# The interface between a helical minibinder and CheW

The surface covered by the binder combines a nonpolar patch of β-strand, the end of a helix and several loops bearing acidic side chains. It belongs to the purine-binding chemotaxis protein CheW from Bacillota, and its partner is a helical minibinder of 64 residues. All structures and outcomes described here are computed, and none has been measured.

Target sequence: MSETRYFYEEDSEKGTERQIVAFALGSETYGVDISQVREIIPIQKIVPVPRAPDFVEGIINLRGKVIPVLDLRKHFGFEKKERDDEQKIVLAESHGESIGVIVDSVYSVLRIPEDSIEPPASVITGDDVGYISGIAKINDSLIVLLDLSQIISDAESRTLKEIDLASAVVK

Starting binder sequence: SLAGATYEEFLRVLEDLARRHRQVRNLMRAFARRLRRARSEEDSRRRIRQMASIVEIFIRLLNQ

Folding the sequences together gives this model.
Amino acid sequence: MSETRYFYEEDSEKGTERQIVAFALGSETYGVDISQVREIIPIQKIVPVPRAPDFVEGIINLRGKVIPVLDLRKHFGFEKKERDDEQKIVLAESHGESIGVIVDSVYSVLRIPEDSIEPPASVITGDDVGYISGIAKINDSLIVLLDLSQIISDAESRTLKEIDLASAVVK
Amino acid sequence: SLAGATYEEFLRVLEDLARRHRQVRNLMRAFARRLRRARSEEDSRRRIRQMASIVEIFIRLLNQ
């Protein structure tokens, strides 16, 4: 009973553990810091957007707000996959805007010791690292940690803003 | 270490790892996409150094 509360308690030691949302893309496990996740929702009807870049699946209407949805399988170059009911949309923020990211499934929230995460050397030197924030080894599995705020570039963000997303929801 | 390798040696090591490990292959694809968007030769070199650091982490972790 008390162990169930452990996953979400605010009094956990800060700076010694990170809380990671672990999810699947194909047969591989990826993760993102829970602080970047606003909400996780079931896959729902995605409305295609004309002239959207290839990695953009479309948009959704979430409680009256139009949110662009990205397909990480296209971003990483995985083979196309039929949409299924186990897929989820992870809602996050990038360049000051809400975005959704399609993942194949969400496993759990993990508490990972900070010292088990190996950041790229550019983080140590202060250089930008793109959208990969680290790599962790948990038991015999490697988890690639992503930075969703960097998943789209400045240029891609401008392209999305130029597309009239509101008109795609017409009616 | 890959710090002293030529670009050709680095690419050879990277291709070998990608052939043997699916996660490395996925990262290579994502990195290639980012590299194609580099705005200058200097930007390209910086992004290649970032990829090299990631590859070195994979080598270290896979050899544990």

Each design is made from the running best and compared with it. The starting binder holds that place at first, although it has no reliably predicted position on CheW.

## Contacts around target Glu28 and Glu118

The predicted effect of L27P on binding is strongly favorable, and this design becomes the running best. The binder now takes up a definite position, with Pro27 in its second helix resting against target Glu28. Proline restricts the backbone and is often well accommodated near the start of a helix, so it may hold this segment in a shape that suits the target. With no dependable earlier pose for comparison, this remains an inference.

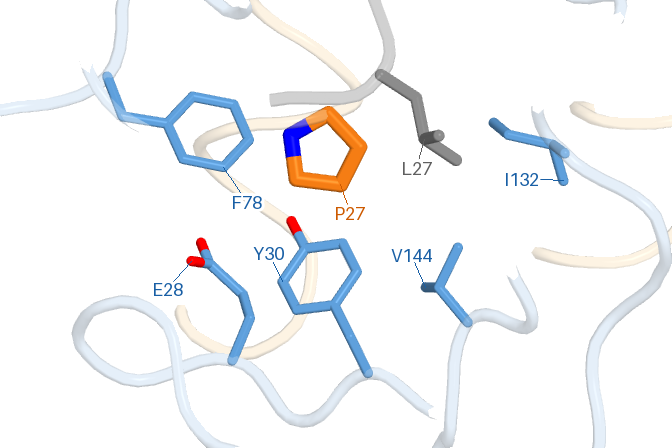
L27P is shown with the old side chain in gray, the new one in orange, and target Glu28, Tyr30, Phe78, Ile132 and Val144 in blue. Only one of the repeated predictions is pictured each time, with dashes for its possible hydrogen bonds; the text follows the consensus of the predictions, so the two can differ.

With R60M/Q64R, predicted binding goes down sharply. Binder Arg60, in helix 3, forms a salt bridge with target Glu118, which methionine can only lie against. The new terminal Arg64 pairs with Glu118 instead and keeps the backbone hydrogen bond to target Lys137. Elsewhere, binder Arg34, Gln50 and Ser53 lose contacts while Ile54 gains packing. A salt bridge from a mobile chain end may be a poor replacement for one from a helix, but the two substitutions are not separated here.

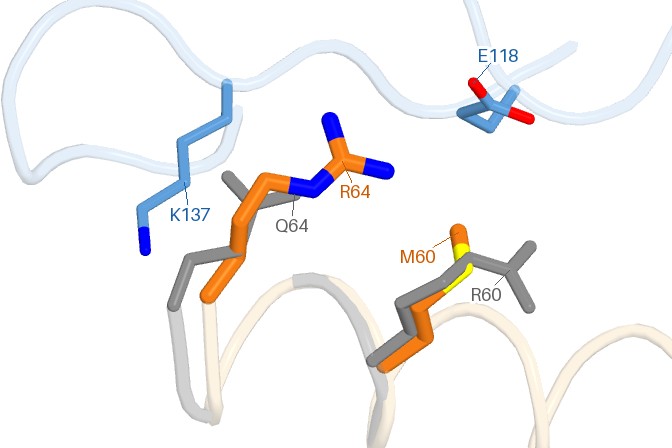
R60M/Q64R is shown beside target Glu118 and Lys137.

Under N26G/I57T, interaction with the target is expected to be favored, and both substitutions join Pro27 in the running best. Binder Gly26 keeps the backbone hydrogen bond to target Glu28 but gives up the asparagine's side-chain hydrogen bond and its packing against Glu28 and Phe78. Binder Pro27 now lies against target Tyr30 and Val144, and binder Arg33 bonds to the backbone of target His75. In helix 3, Thr57 retains the isoleucine's contacts with target Glu118 and Ile135 and adds Pro119. Some other contacts are lost. Removing the side chain at position 26 may let helix 2 settle onto the nonpolar strands, although either substitution could account for the gain.

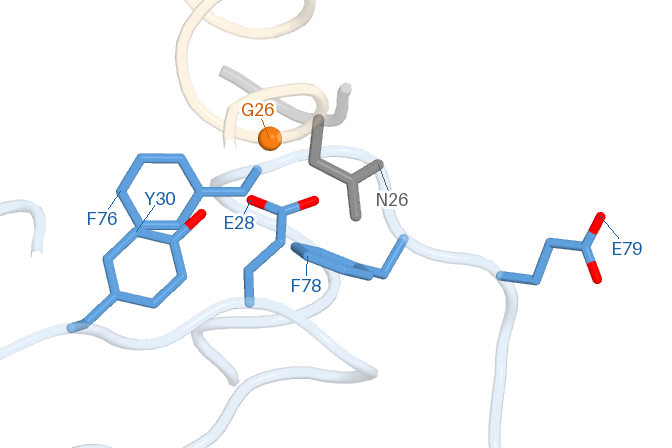
N26G is shown among target Glu28, Tyr30, Phe76, Phe78 and Glu79.

The next substitution is the reversion P27L, and the computed outcome is essentially no change, so Pro27 stays. Leucine keeps the contact with target Val144, exchanges Tyr30 for Ile132, and makes a backbone hydrogen bond to Glu28. Next to binder Gly26, either nonpolar residue appears able to occupy this site, which suggests that the earlier benefit of proline depends on its context.

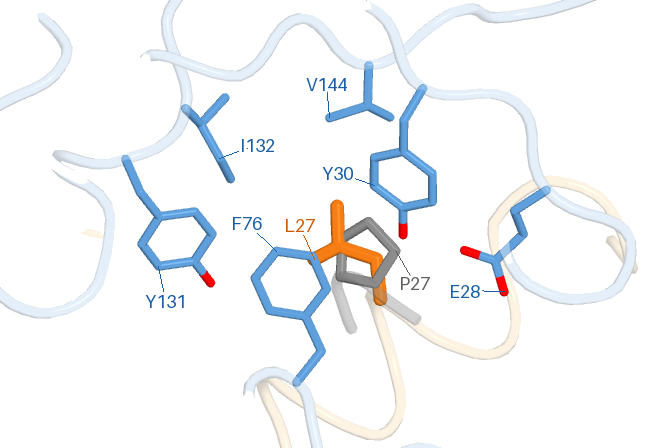
P27L is shown with target Glu28, Tyr30, Phe76, Tyr131, Ile132 and Val144.

## The periphery and the start of binder helix 2

In this model, D43E appears to leave the binder no better or worse at binding CheW, and it is not retained. Neither aspartate nor glutamate at this helix 3 position makes a lasting contact with the target. Lengthening the side chain while keeping its charge presumably alters little that CheW encounters.

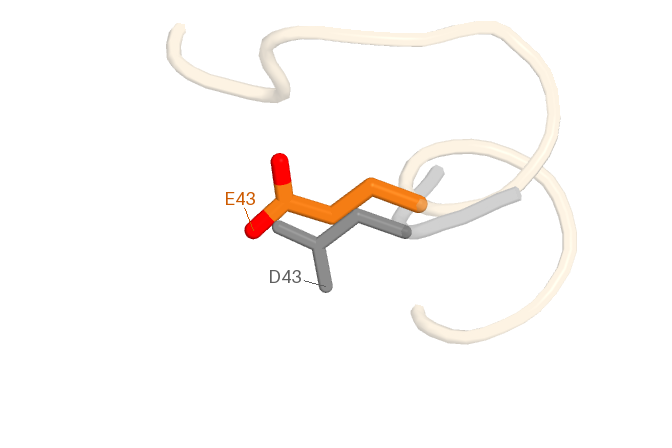
D43E is shown with no target residue near enough to be drawn.

With R22K applied, predicted binding is maintained, and the running best keeps Arg22. Both basic side chains, in the loop before binder helix 2, only graze target Ser27 and Glu28. So marginal a contact probably offers little way to distinguish them.

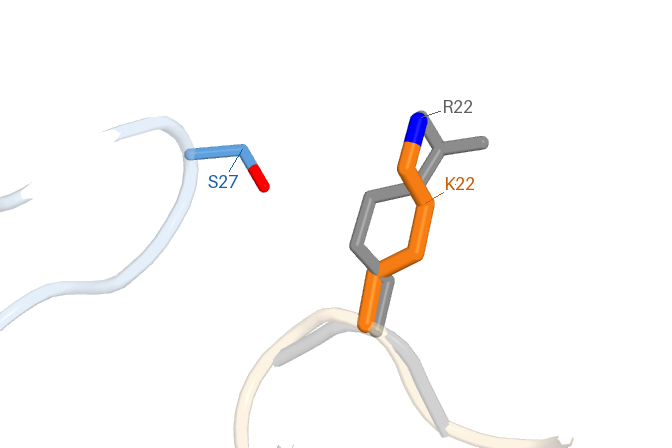
R22K is shown next to target Ser27.

The computed effect of G26N/P27L on binding is strongly unfavorable. The binder can no longer be placed reliably, whereas Gly26 and Pro27 had engaged target Glu28, Tyr30 and Val144. Because P27L alone is tolerated, the comparison implicates Asn26, at least when leucine follows it. This design also differs from the starting binder only by Thr57, which therefore seems unable to establish the interface by itself.

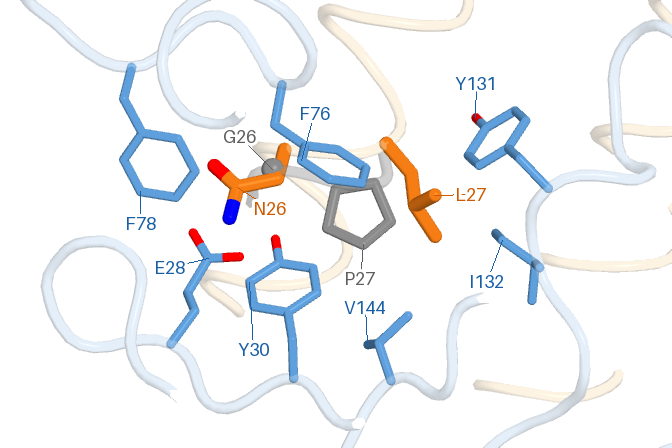
G26N/P27L is laid onto the earlier design's pose, with target Glu28, Tyr30, Phe76, Phe78, Tyr131, Ile132 and Val144.

## Binder helix 3 along the target's strands

With F58K, modelled binding falls steeply. Binder Phe58 lies against target Ile135 and Val144, two nonpolar strand residues, and the lysine design has no well-defined pose. The likely cause is that a broad hydrophobic ring gives way to a charge, which would have to shed its water to occupy the same site.

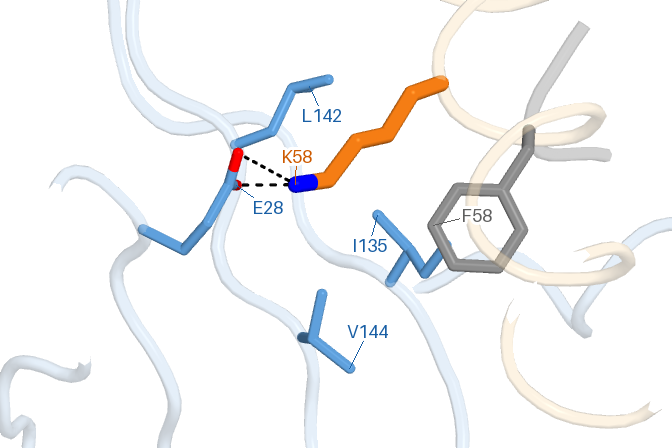
F58K is shown with target Glu28, Ile135, Leu142 and Val144.

Under R60L, interaction with the target is predicted to be strongly disfavored. The salt bridge to target Glu118 disappears, and leucine finds no stable contact in its place. Farther along the helix, binder Arg47 and Gln50 lose contacts with the target loop around Asp128. This single substitution shows the value of Arg60 more directly than R60M/Q64R does, and both results suggest that the site needs charge pairing that a nonpolar side chain cannot supply.

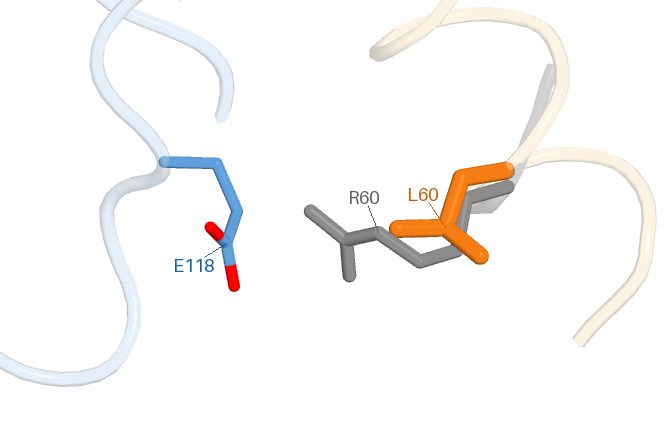
R60L is shown opposite target Glu118.

## The target's Asp128 loop and adjoining surfaces

The binder next receives A30H/Q50E, and the predicted outcome is no appreciable change, so neither substitution is kept. Binder Ala30 touches target Phe76, while the larger histidine also reaches His75 and Tyr131 and forms a hydrogen bond with the latter. Binder Glu50, however, loses the glutamine's hydrogen bond to the backbone of target Asp128 and brings a negative charge close to that aspartate. The salt bridge from binder Arg46 to Asp128 also goes. A gain at one position may offset a loss at the other, but neither is tested alone.

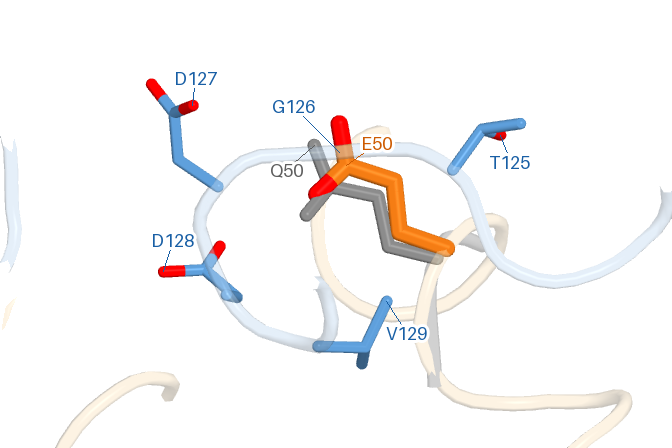
Q50E is shown against the target loop from Thr125 to Val129.

In this model, R46Y appears to leave the binder worse at binding the target. Arg46, in helix 3, forms a salt bridge with target Asp128, whereas the neutral tyrosine makes no persistent contact. Binder Arg37 picks up a salt bridge to Asp128, but binder Arg47 and Gln50 lose contacts with the same loop. The replacement pairing may compensate only in part.

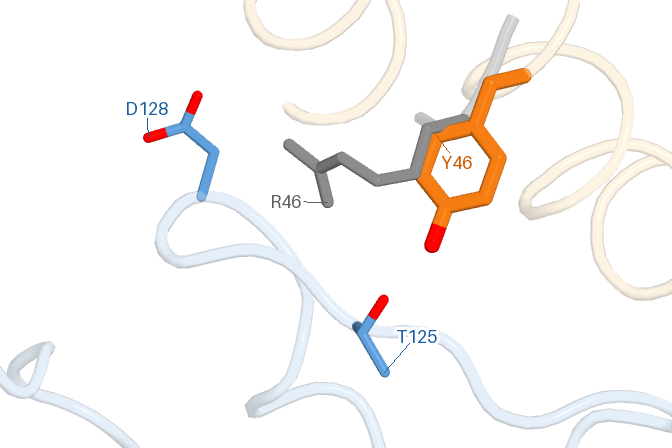
R46Y is shown with target Thr125 and Asp128.

With G26V/L61D applied, predicted binding is greatly reduced, and no dependable pose remains. Binder Leu61 ordinarily covers target Ile135 and Leu142 and makes a backbone hydrogen bond to Lys137, so aspartate would set a charge against a nonpolar surface. Valine would add a branched side chain where binder Gly26 approaches target Glu28. Either change could be disruptive, and their shares are unknown.

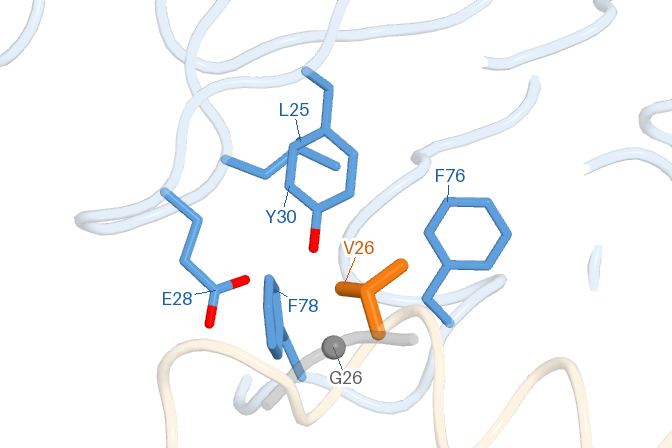
G26V is shown among target Leu25, Glu28, Tyr30, Phe76 and Phe78.

The modelled effect of F31I/Q50D on binding is markedly unfavorable. Phe31, in binder helix 2, rests on target Val129 and Ile132, while isoleucine scarcely reaches Val129. Binder Asp50 gives up the glutamine's contacts with target Gly126, Asp128 and Val129 and merely brushes Val123 and Thr125. Binder Arg34 also loses its salt bridge to Asp128. Both new side chains are shorter, and one is acidic beside an acidic loop, so lost reach and repulsion may both contribute.

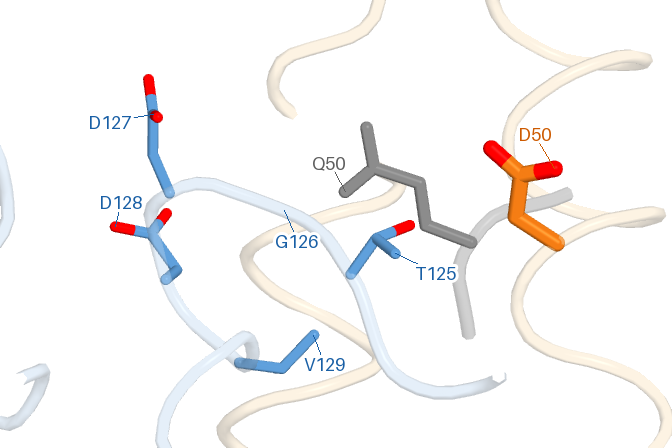
Q50D is shown beside target Thr125, Gly126, Asp127, Asp128 and Val129.

With F31A alone, predicted binding drops by a wide margin. Alanine keeps neither of the ring's contacts with target Val129 and Ile132, and binder Arg46, Arg47 and Gln50 also lose contacts with the acidic loop. The design isolates position 31 and suggests that its large nonpolar side chain both covers the target and helps align the polar contacts nearby.

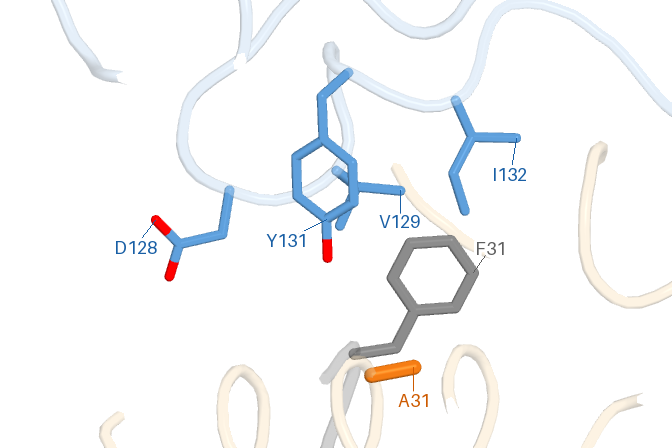
F31A is shown with target Asp128, Val129, Tyr131 and Ile132.

## The center of the interface and its rim

Under R22P/G26N, interaction with the target is expected to be heavily disfavored. Binder Pro22 gains a backbone hydrogen bond to target Ser27, which arginine hardly reached, and Asn26 adds a side-chain hydrogen bond to target Glu28 and packing against Glu28, Phe76 and Phe78. Meanwhile, binder Gln23 loses its packing against target Leu142, and binder Pro27 leaves target Tyr30. The added contacts evidently do not bring a better prediction. Asparagine may disturb the seating of helix 2, consistent with G26N/P27L, but Pro22 could also be responsible.

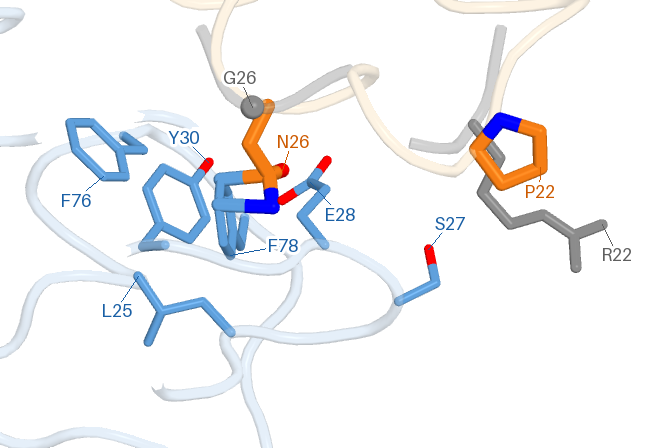
R22P/G26N is shown with target Leu25, Ser27, Glu28, Tyr30, Phe76 and Phe78.

Helix 3 is then changed by Q50Y/I54V, and the computed outcome for binding is a large decline. Tyr50 abandons the glutamine's contacts around target Asp128 for Pro120, Ile124 and Gly130, and bonds to the backbone of Ile132. Binder position 54 moves from target Ile124 and Val129 to Pro120 and Ile132. The binder as a whole shifts, its Gly26 losing the hydrogen bond to target Glu28 and its Phe31 leaving target Val129. The redistributed bulk may impose a placement that suits the rest of the interface less well.

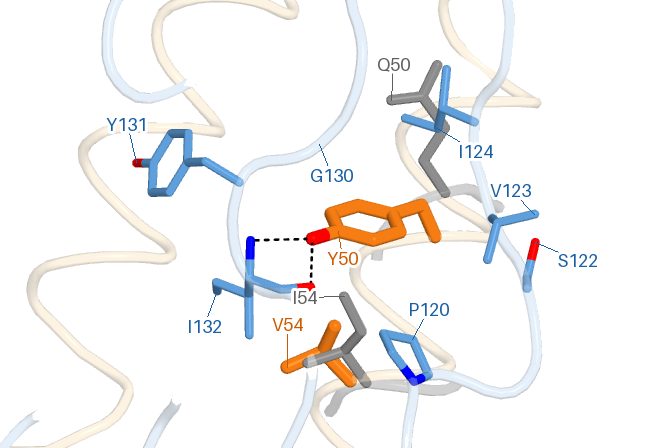
Q50Y/I54V is shown with target residues including Pro120, Ile124, Gly130 and Ile132.

In this model, Q23R/L61E appears to leave the binder much worse at binding, with no settled position on CheW. Binder Gln23 lies against target Leu142 and bonds to its backbone, and binder Leu61 covers that same leucine along with Ile135. As with G26V/L61D, an acid at position 61 accompanies loss of the pose. Burial of charge is a plausible common cause, though each design contains a second substitution.

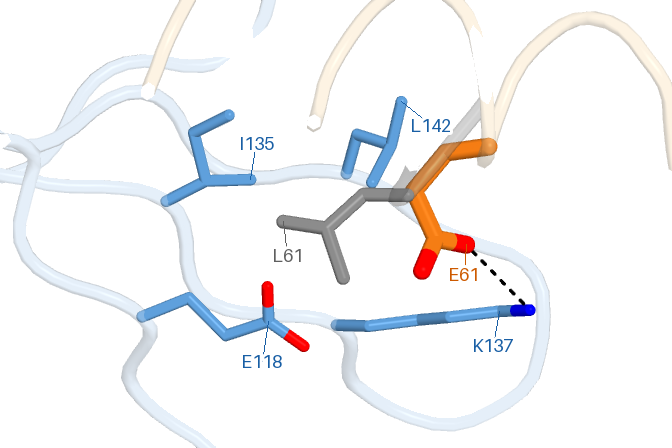
L61E is shown with target Glu118, Ile135, Lys137 and Leu142.

With G26K/I54W applied, expected binding is severely reduced, and the binder's placement becomes uncertain. In the running best, Gly26 bonds through the backbone to target Glu28, and Ile54 fits against target Ile124 and Val129. Both replacements are much larger, so crowding at either site is a reasonable explanation.

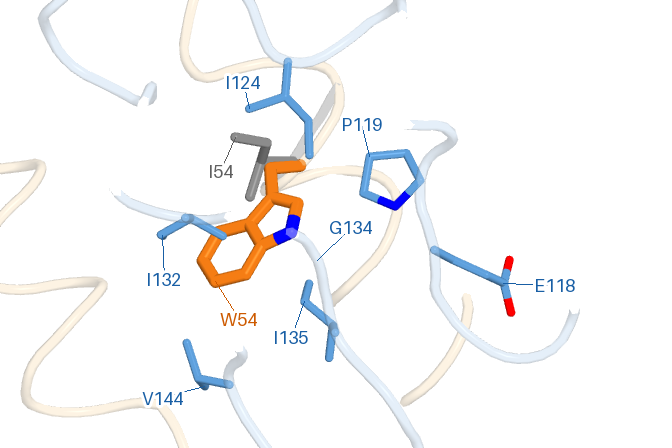
I54W is laid onto the earlier design's pose, with target residues including Glu118, Pro119, Ile124, Ile132 and Ile135.

The predicted effect of R33I/Q64F on binding is unfavorable. Binder Arg33 hydrogen-bonds to the backbone of target His75, while isoleucine makes no sustained contact. At the binder's terminus, Phe64 only skims target Lys137, without the backbone hydrogen bond that Gln64 makes. The decline may reflect the loss of either or both of these polar contacts at the rim, with little packing gained in exchange.

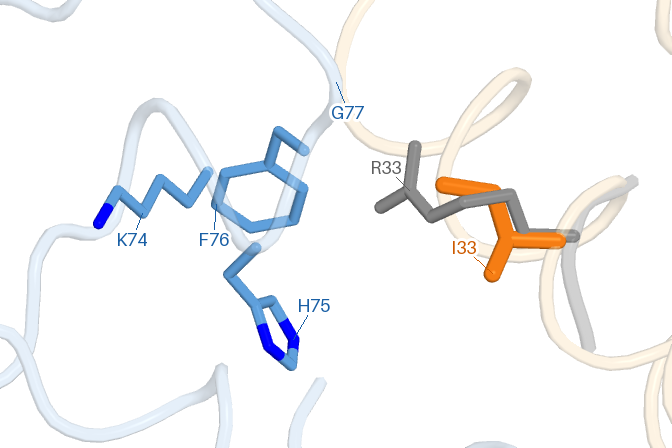
R33I is shown beside target Lys74, His75, Phe76 and Gly77.

## The interface as a whole

The best design overall is N26G/L27P/I57T. It is predicted to bind far better than the starting binder, and its interface is modelled with confidence.

Final binder sequence: SLAGATYEEFLRVLEDLARRHRQVRGPMRAFARRLRRARSEEDSRRRIRQMASIVETFIRLLNQ

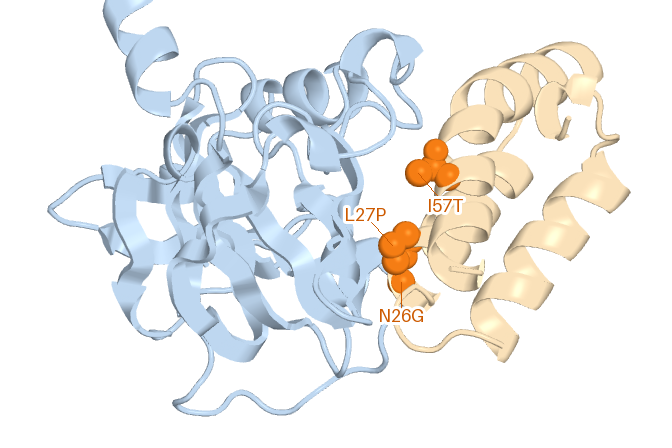
The whole complex is shown with CheW in pale blue, the binder in pale orange, and the side chains that differ from the start as orange spheres.

The predictions favor a binder with a closely fitted nonpolar center. Binder Phe31, Met51 and Ile54 gather around target Val129, while binder Phe58, Leu61 and Leu62 cover the strand surface formed by target Ile135, Leu142 and Val144, with binder Thr57 alongside. Single substitutions give the clearest support for large hydrophobic side chains at positions 31 and 58. Near the start of helix 2, the preferred arrangement is glycine at position 26 followed by proline or leucine.

Around that center, the predictions favor positive charge facing the target's acids, above all binder Arg60 opposite target Glu118 and binder Arg46 opposite target Asp128, where binder Arg34 and Arg47 also pair. Binder Gln23, Arg33, Gln50 and Gln64 add hydrogen bonds involving the backbone, although their individual importance is untested. Binder positions 22 and 43 accept conservative substitutions.

The changes to avoid are shrinking Phe31, placing a charge on the nonpolar strands, and replacing Arg46 or Arg60 with uncharged residues. Paired substitutions also caution against added bulk at position 26 and changes of size at positions 50 and 54. Additional contacts are not in themselves predicted to help when they come at the expense of the existing fit.